User: The target is a Myb-like DNA-binding domain protein from Strongyloidea, possibly just one domain of it: MARVLNRTAQDVTTMAGKLKHMKQTFVEWTQTEQKQLEAALQQFPKGCEERWDKIAAAVPTKTKEQCQQRLKELVELVRRKKAGKT

The starting design is a 94-residue minibinder: DEYLLRLFLRAVRGASARTAFSFAILTRDAFAALRRSGASSRLLRIVRRAFLTSYNVAMARASPSQSALKARAREVFFEFIAIEEEDDEESSNN

How does it sit on the target?

Advisor: All structures and binding effects here come from computation, not measurement. The binder's fourth helix lays F77, F78, E79, I81 and A82 across target E38, L41, Q42, L71, L74, V75 and V78. Binder R74, E75, E85 and D87 form salt bridges with target E38, K81, R51 and K46, respectively. From the third helix, R48, Y55 and N56 add hydrogen bonds, while L52 rests against target Q42.

User: True or false: R74A+A82W in the binder changes predicted binding very little.

Advisor: False; predicted binding deteriorates sharply. Alanine cannot keep the salt bridge to target E38, and tryptophan may crowd target V75, where A82 fits. The mutant has no reliable placement, and either edit could be responsible.

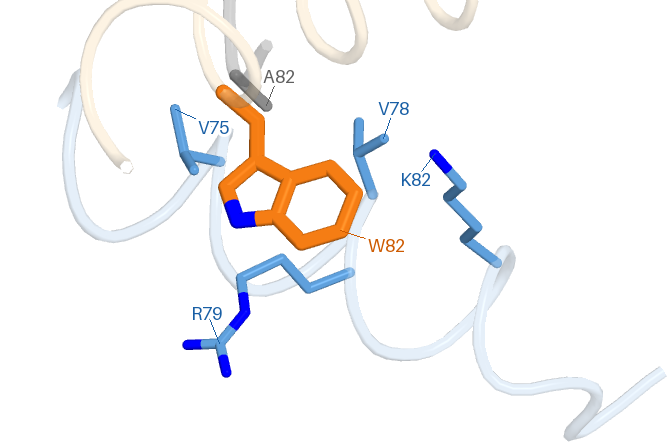
A82W is shown near target V75, V78, R79 and K82, with the old side chain gray, the new one orange and target residues blue. Here and below, any dashes link polar atoms that lie close in one sampled model; a bond that most other predictions lack is treated as absent in the text.

User: How does F77S alter the way the binder recognises the target?

Advisor: Modelled recognition worsens greatly. The F77 ring lies against target E38, L41 and Q42, and with serine no convincing binding mode emerges. A small polar group probably cannot replace that broad packing surface.

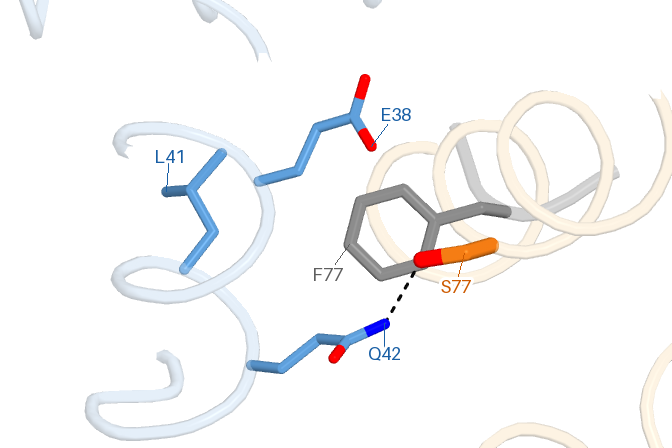
F77S is shown with target E38, L41 and Q42.

User: What is the expected affinity change for F78W+D87P?

Advisor: An increase is expected, making this mutant the incumbent, the design that further edits build on. In the fourth helix, F78 packs against target E38, L71 and L74; tryptophan covers E38, L41 and L74, and its ring NH allows a hydrogen bond to E38. In the loop, P87 only grazes target K46, giving up the salt bridge.

Binder Y55 also loses its hydrogen bond to target E38, and binder F77 and I81 lose their packing on target L41 and L71, respectively. Tryptophan plausibly outweighs these losses, though neither edit is tested alone.

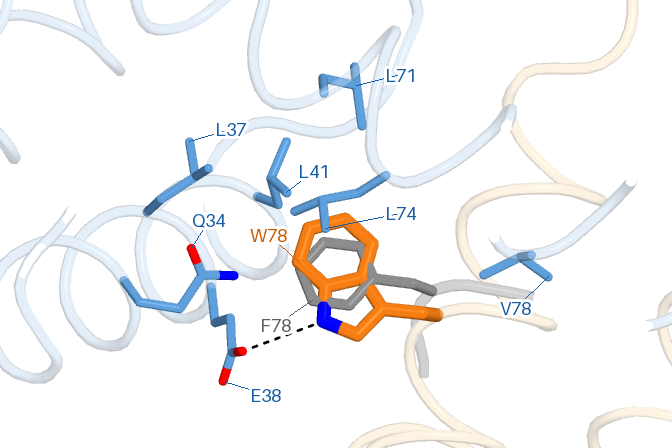
F78W is shown among target residues including E38, L41, L71 and L74.

User: Is R48N+L52A an improvement or a regression over the incumbent?

Advisor: A predicted regression. In the third helix, N48 still meets target P45 and A52 still meets target Q42, but arginine's hydrogen bonds to the backbone of target L41 and Q42 vanish, probably because asparagine is too short. Binder E84 gains packing on target P45, while binder A82 loses target V75. Both edits may contribute.

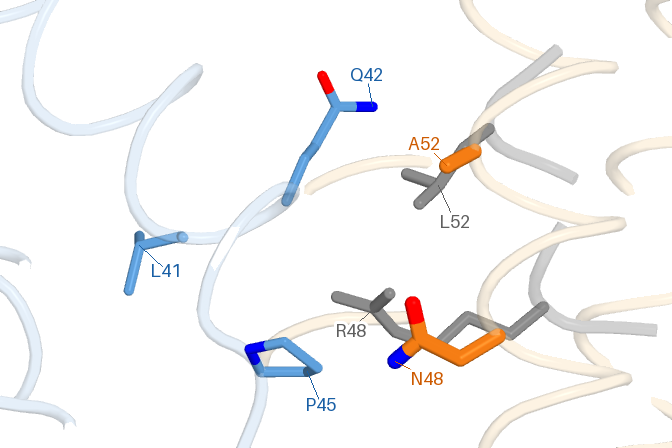
R48N+L52A is shown with target L41, Q42 and P45.

User: Is F77D+E85D likely to strengthen binding?

Advisor: No, it is predicted to weaken it severely, leaving no dependable pose. D77 would put a negative charge where the ring meets target E38 and Q42. D85 may be too short to keep glutamate's salt bridge to target R51 and packing on target L71. Given F77S, losing the ring could suffice.

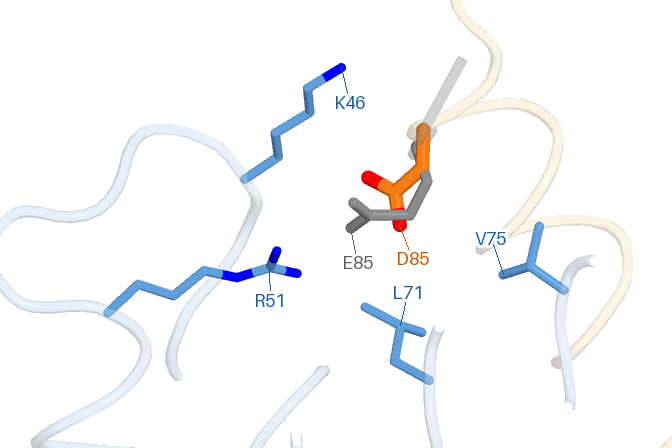
E85D is shown near target K46, R51, L71 and V75, with the mutant laid onto the earlier design's pose.

User: Indicate whether G14R+R61K raises, lowers or preserves binding.

Advisor: It raises predicted binding and becomes the incumbent. These positions, in the binder's first and third helices, make no lasting target contact before or after, so the contacts do not explain the gain.

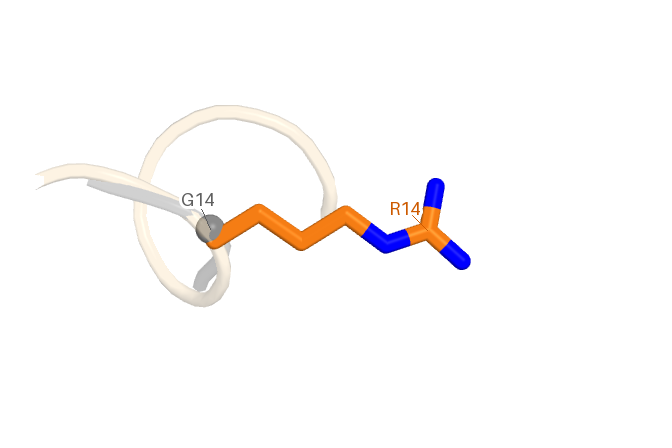
G14R is shown with no target residue close enough to draw.

User: True or false: compared with the incumbent, F77R+E84Q changes binding very little.

Advisor: False; computed binding falls steeply, and the binder's placement becomes uncertain. E84 only brushes target P45 and K46, so suspicion falls on losing the ring against target E38 and Q42. Arginine could complement the charge of E38, yet seems a poor substitute for phenylalanine.

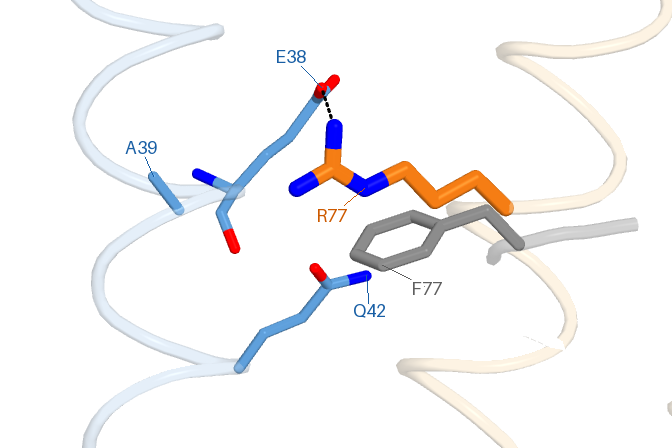
F77R is shown with target E38, A39 and Q42.

User: How does R48A+E84Q alter recognition?

Advisor: Predicted recognition worsens. A48 loses the hydrogen bonds to the target backbone and the packing on target P45, while Q84 stays marginal beside target K46. Together with the R48N mutant, this suggests arginine's reach matters, although neither isolates it.

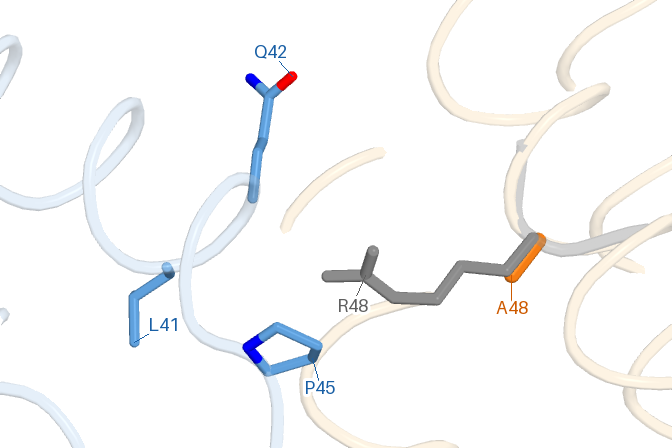
R48A is shown with target L41, Q42 and P45.

User: What affinity change is expected for I81F+A82Y?

Advisor: A large predicted decrease. In the fourth helix, I81 only skims the target, whereas F81 packs against target L41. Y82 leans on target V75 and R79, replacing alanine's packing on V78 and backbone hydrogen bond to R79. Binder W78 also loses its hydrogen bond to target E38, so the added bulk may shift the helix.

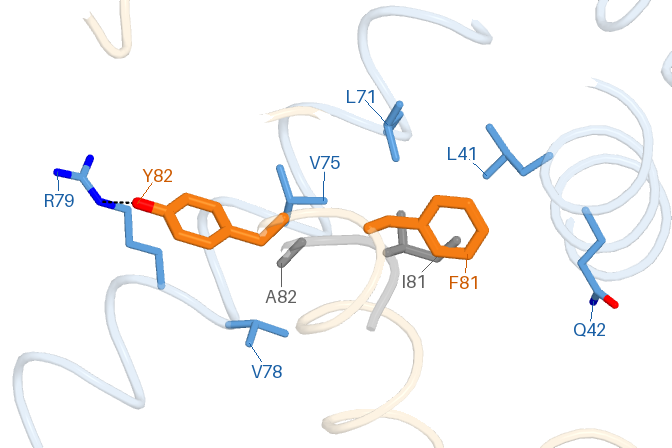
I81F+A82Y is shown with target L41, Q42, L71, V75, V78 and R79.

User: Is D1S an improvement or a regression?

Advisor: A modelled improvement, and it is carried forward. Neither residue at the binder's N-terminus holds a target contact, so the interface offers no explanation.

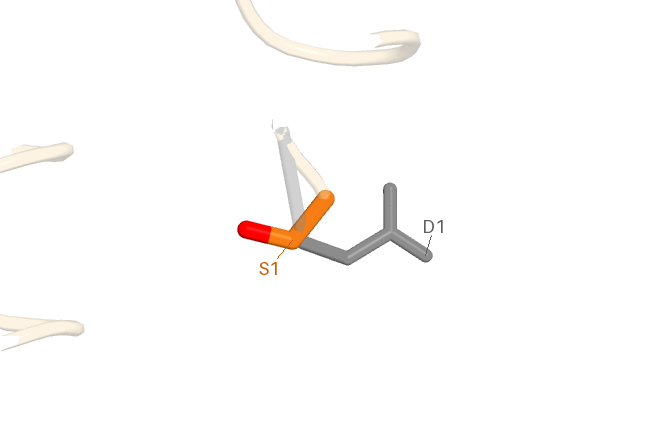
D1S is shown with no target residue in drawing range.

User: Is R35N+E84R likely to strengthen binding?

Advisor: No, weaker binding is predicted. N35 removes a second-helix positive charge near target K46, while R84 introduces one and forms a backbone hydrogen bond with that lysine. Binder E86 loses its own backbone bond to K46, and binder E85 gains contacts with target V75 and R79. This mixed exchange points to no clear cause.

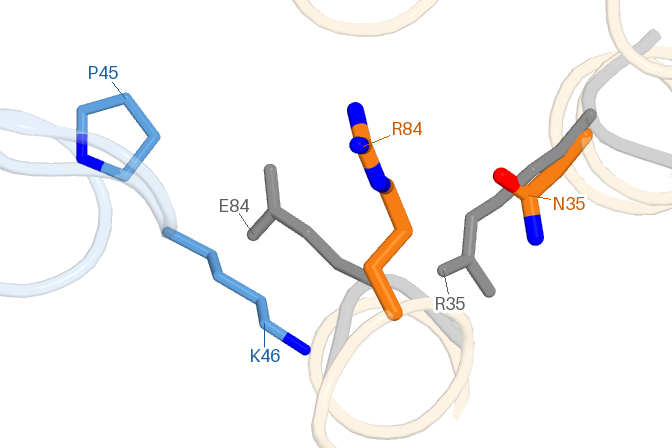
R35N+E84R is shown with target P45 and K46.

User: Does S91E raise, lower or preserve binding?

Advisor: It preserves predicted binding and is not adopted. Serine in the binder's tail has no stable partner, whereas glutamate forms a salt bridge with target K46. An exposed charge pair on a flexible loop may be worth little.

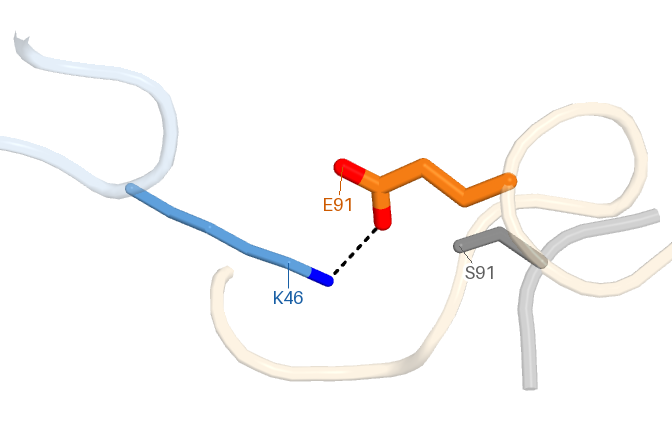
S91E is shown with target K46.

User: True or false: S41R changes binding very little.

Advisor: True, by prediction. This third-helix position stays off the interface with either side chain, and the incumbent stands.

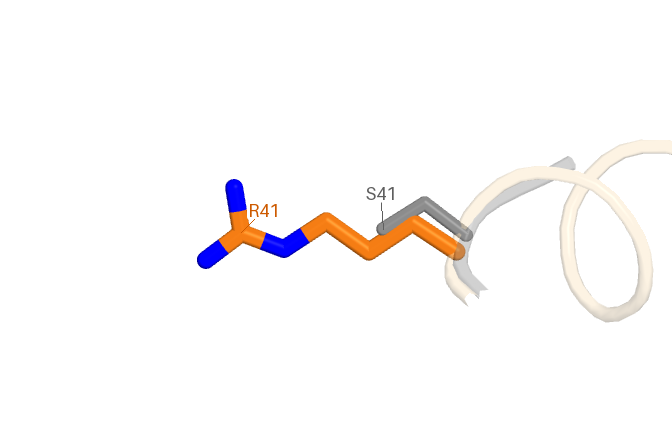
S41R is shown with no target residue near enough to draw.

User: How does L52K alter recognition?

Advisor: Computed recognition worsens. Lysine packs against target Q42 just as leucine does, so no lost contact accounts for it. Leucine's branched, nonpolar shape may fit better, which is also consistent with the mutant containing L52A.

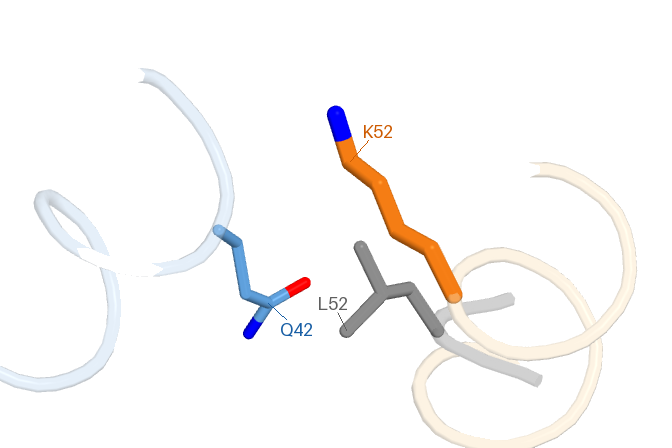
L52K is shown with target Q42.

User: What is the expected affinity change for S41R+A50G?

Advisor: None to speak of is expected, so neither edit is kept. Both third-helix positions lack persistent target contacts before and after. Glycine can loosen a helix, but no cost shows here.

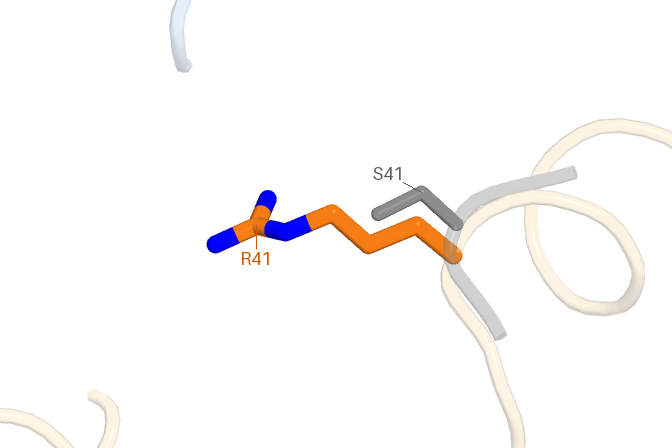
The S41R edit of this pair is shown with no target residue in range.

User: Is S41R+I46M an improvement or a regression?

Advisor: Neither; it is predicted to perform on par, and the incumbent stays. Old and new side chains alike sit off the interface in the third helix. Binder W78 loses a contact it has in the incumbent, with target L71, at no evident cost.

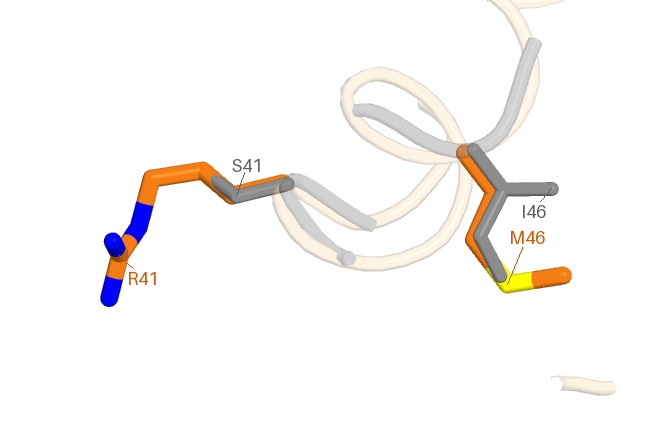
S41R+I46M is shown with no target residue close enough to include.

User: Is R72E likely to strengthen binding?

Advisor: No, it is predicted to be neutral and is not retained. Although on the fourth helix, neither side chain engages the target, which probably explains why reversing the charge matters little.

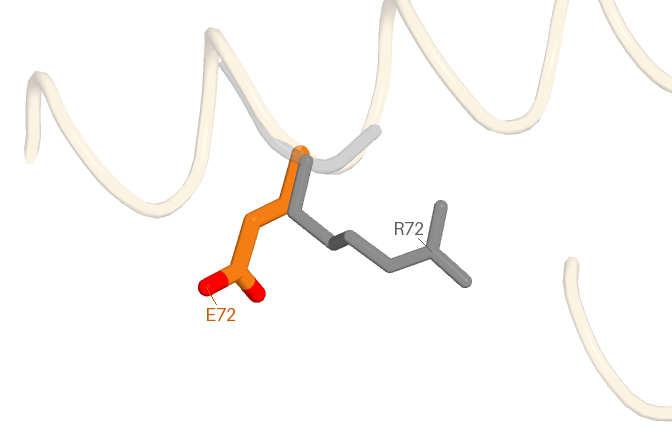
R72E is shown with no target residue within drawing distance.

User: Which design comes out best overall?

Advisor: The one carrying D1S+G14R+R61K+F78W+D87P, which has a confidently modelled interface and far better predicted binding than the start: SEYLLRLFLRAVRRASARTAFSFAILTRDAFAALRRSGASSRLLRIVRRAFLTSYNVAMAKASPSQSALKARAREVFWEFIAIEEEPDEESSNN

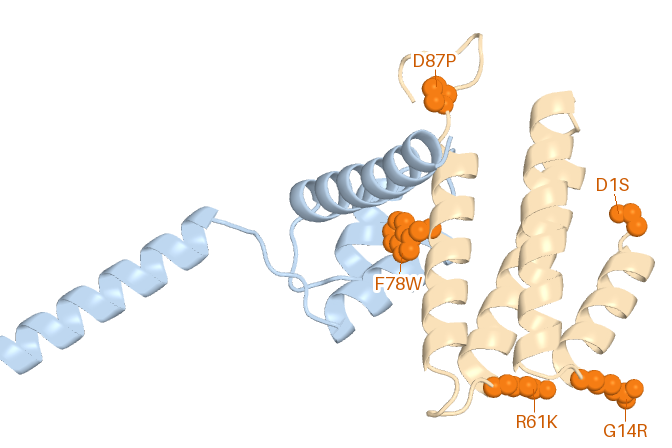
The whole final complex is shown with the target pale blue, the binder pale orange and side chains that differ from the start as orange spheres.

User: What does this target want from a binder?

Advisor: The predictions favor an aromatic pair on the fourth helix: F77 against target E38 and Q42, and W78 hydrogen-bonding to target E38 while covering L41, L71 and L74. Alongside, they favor a long hydrogen-bond donor, R48, reaching the target backbone, and nonpolar L52 against target Q42. The best design also keeps a small A82 and the salt bridges from R74 and E85 to target E38 and R51. Of these binder positions, only 77 and 52 are tested singly.

The predictions argue against polar or charged replacements for F77, lysine at 52, shortening R48, and bulky rings at 81 and 82 together. An extra salt bridge from the tail to target K46 appears to add little.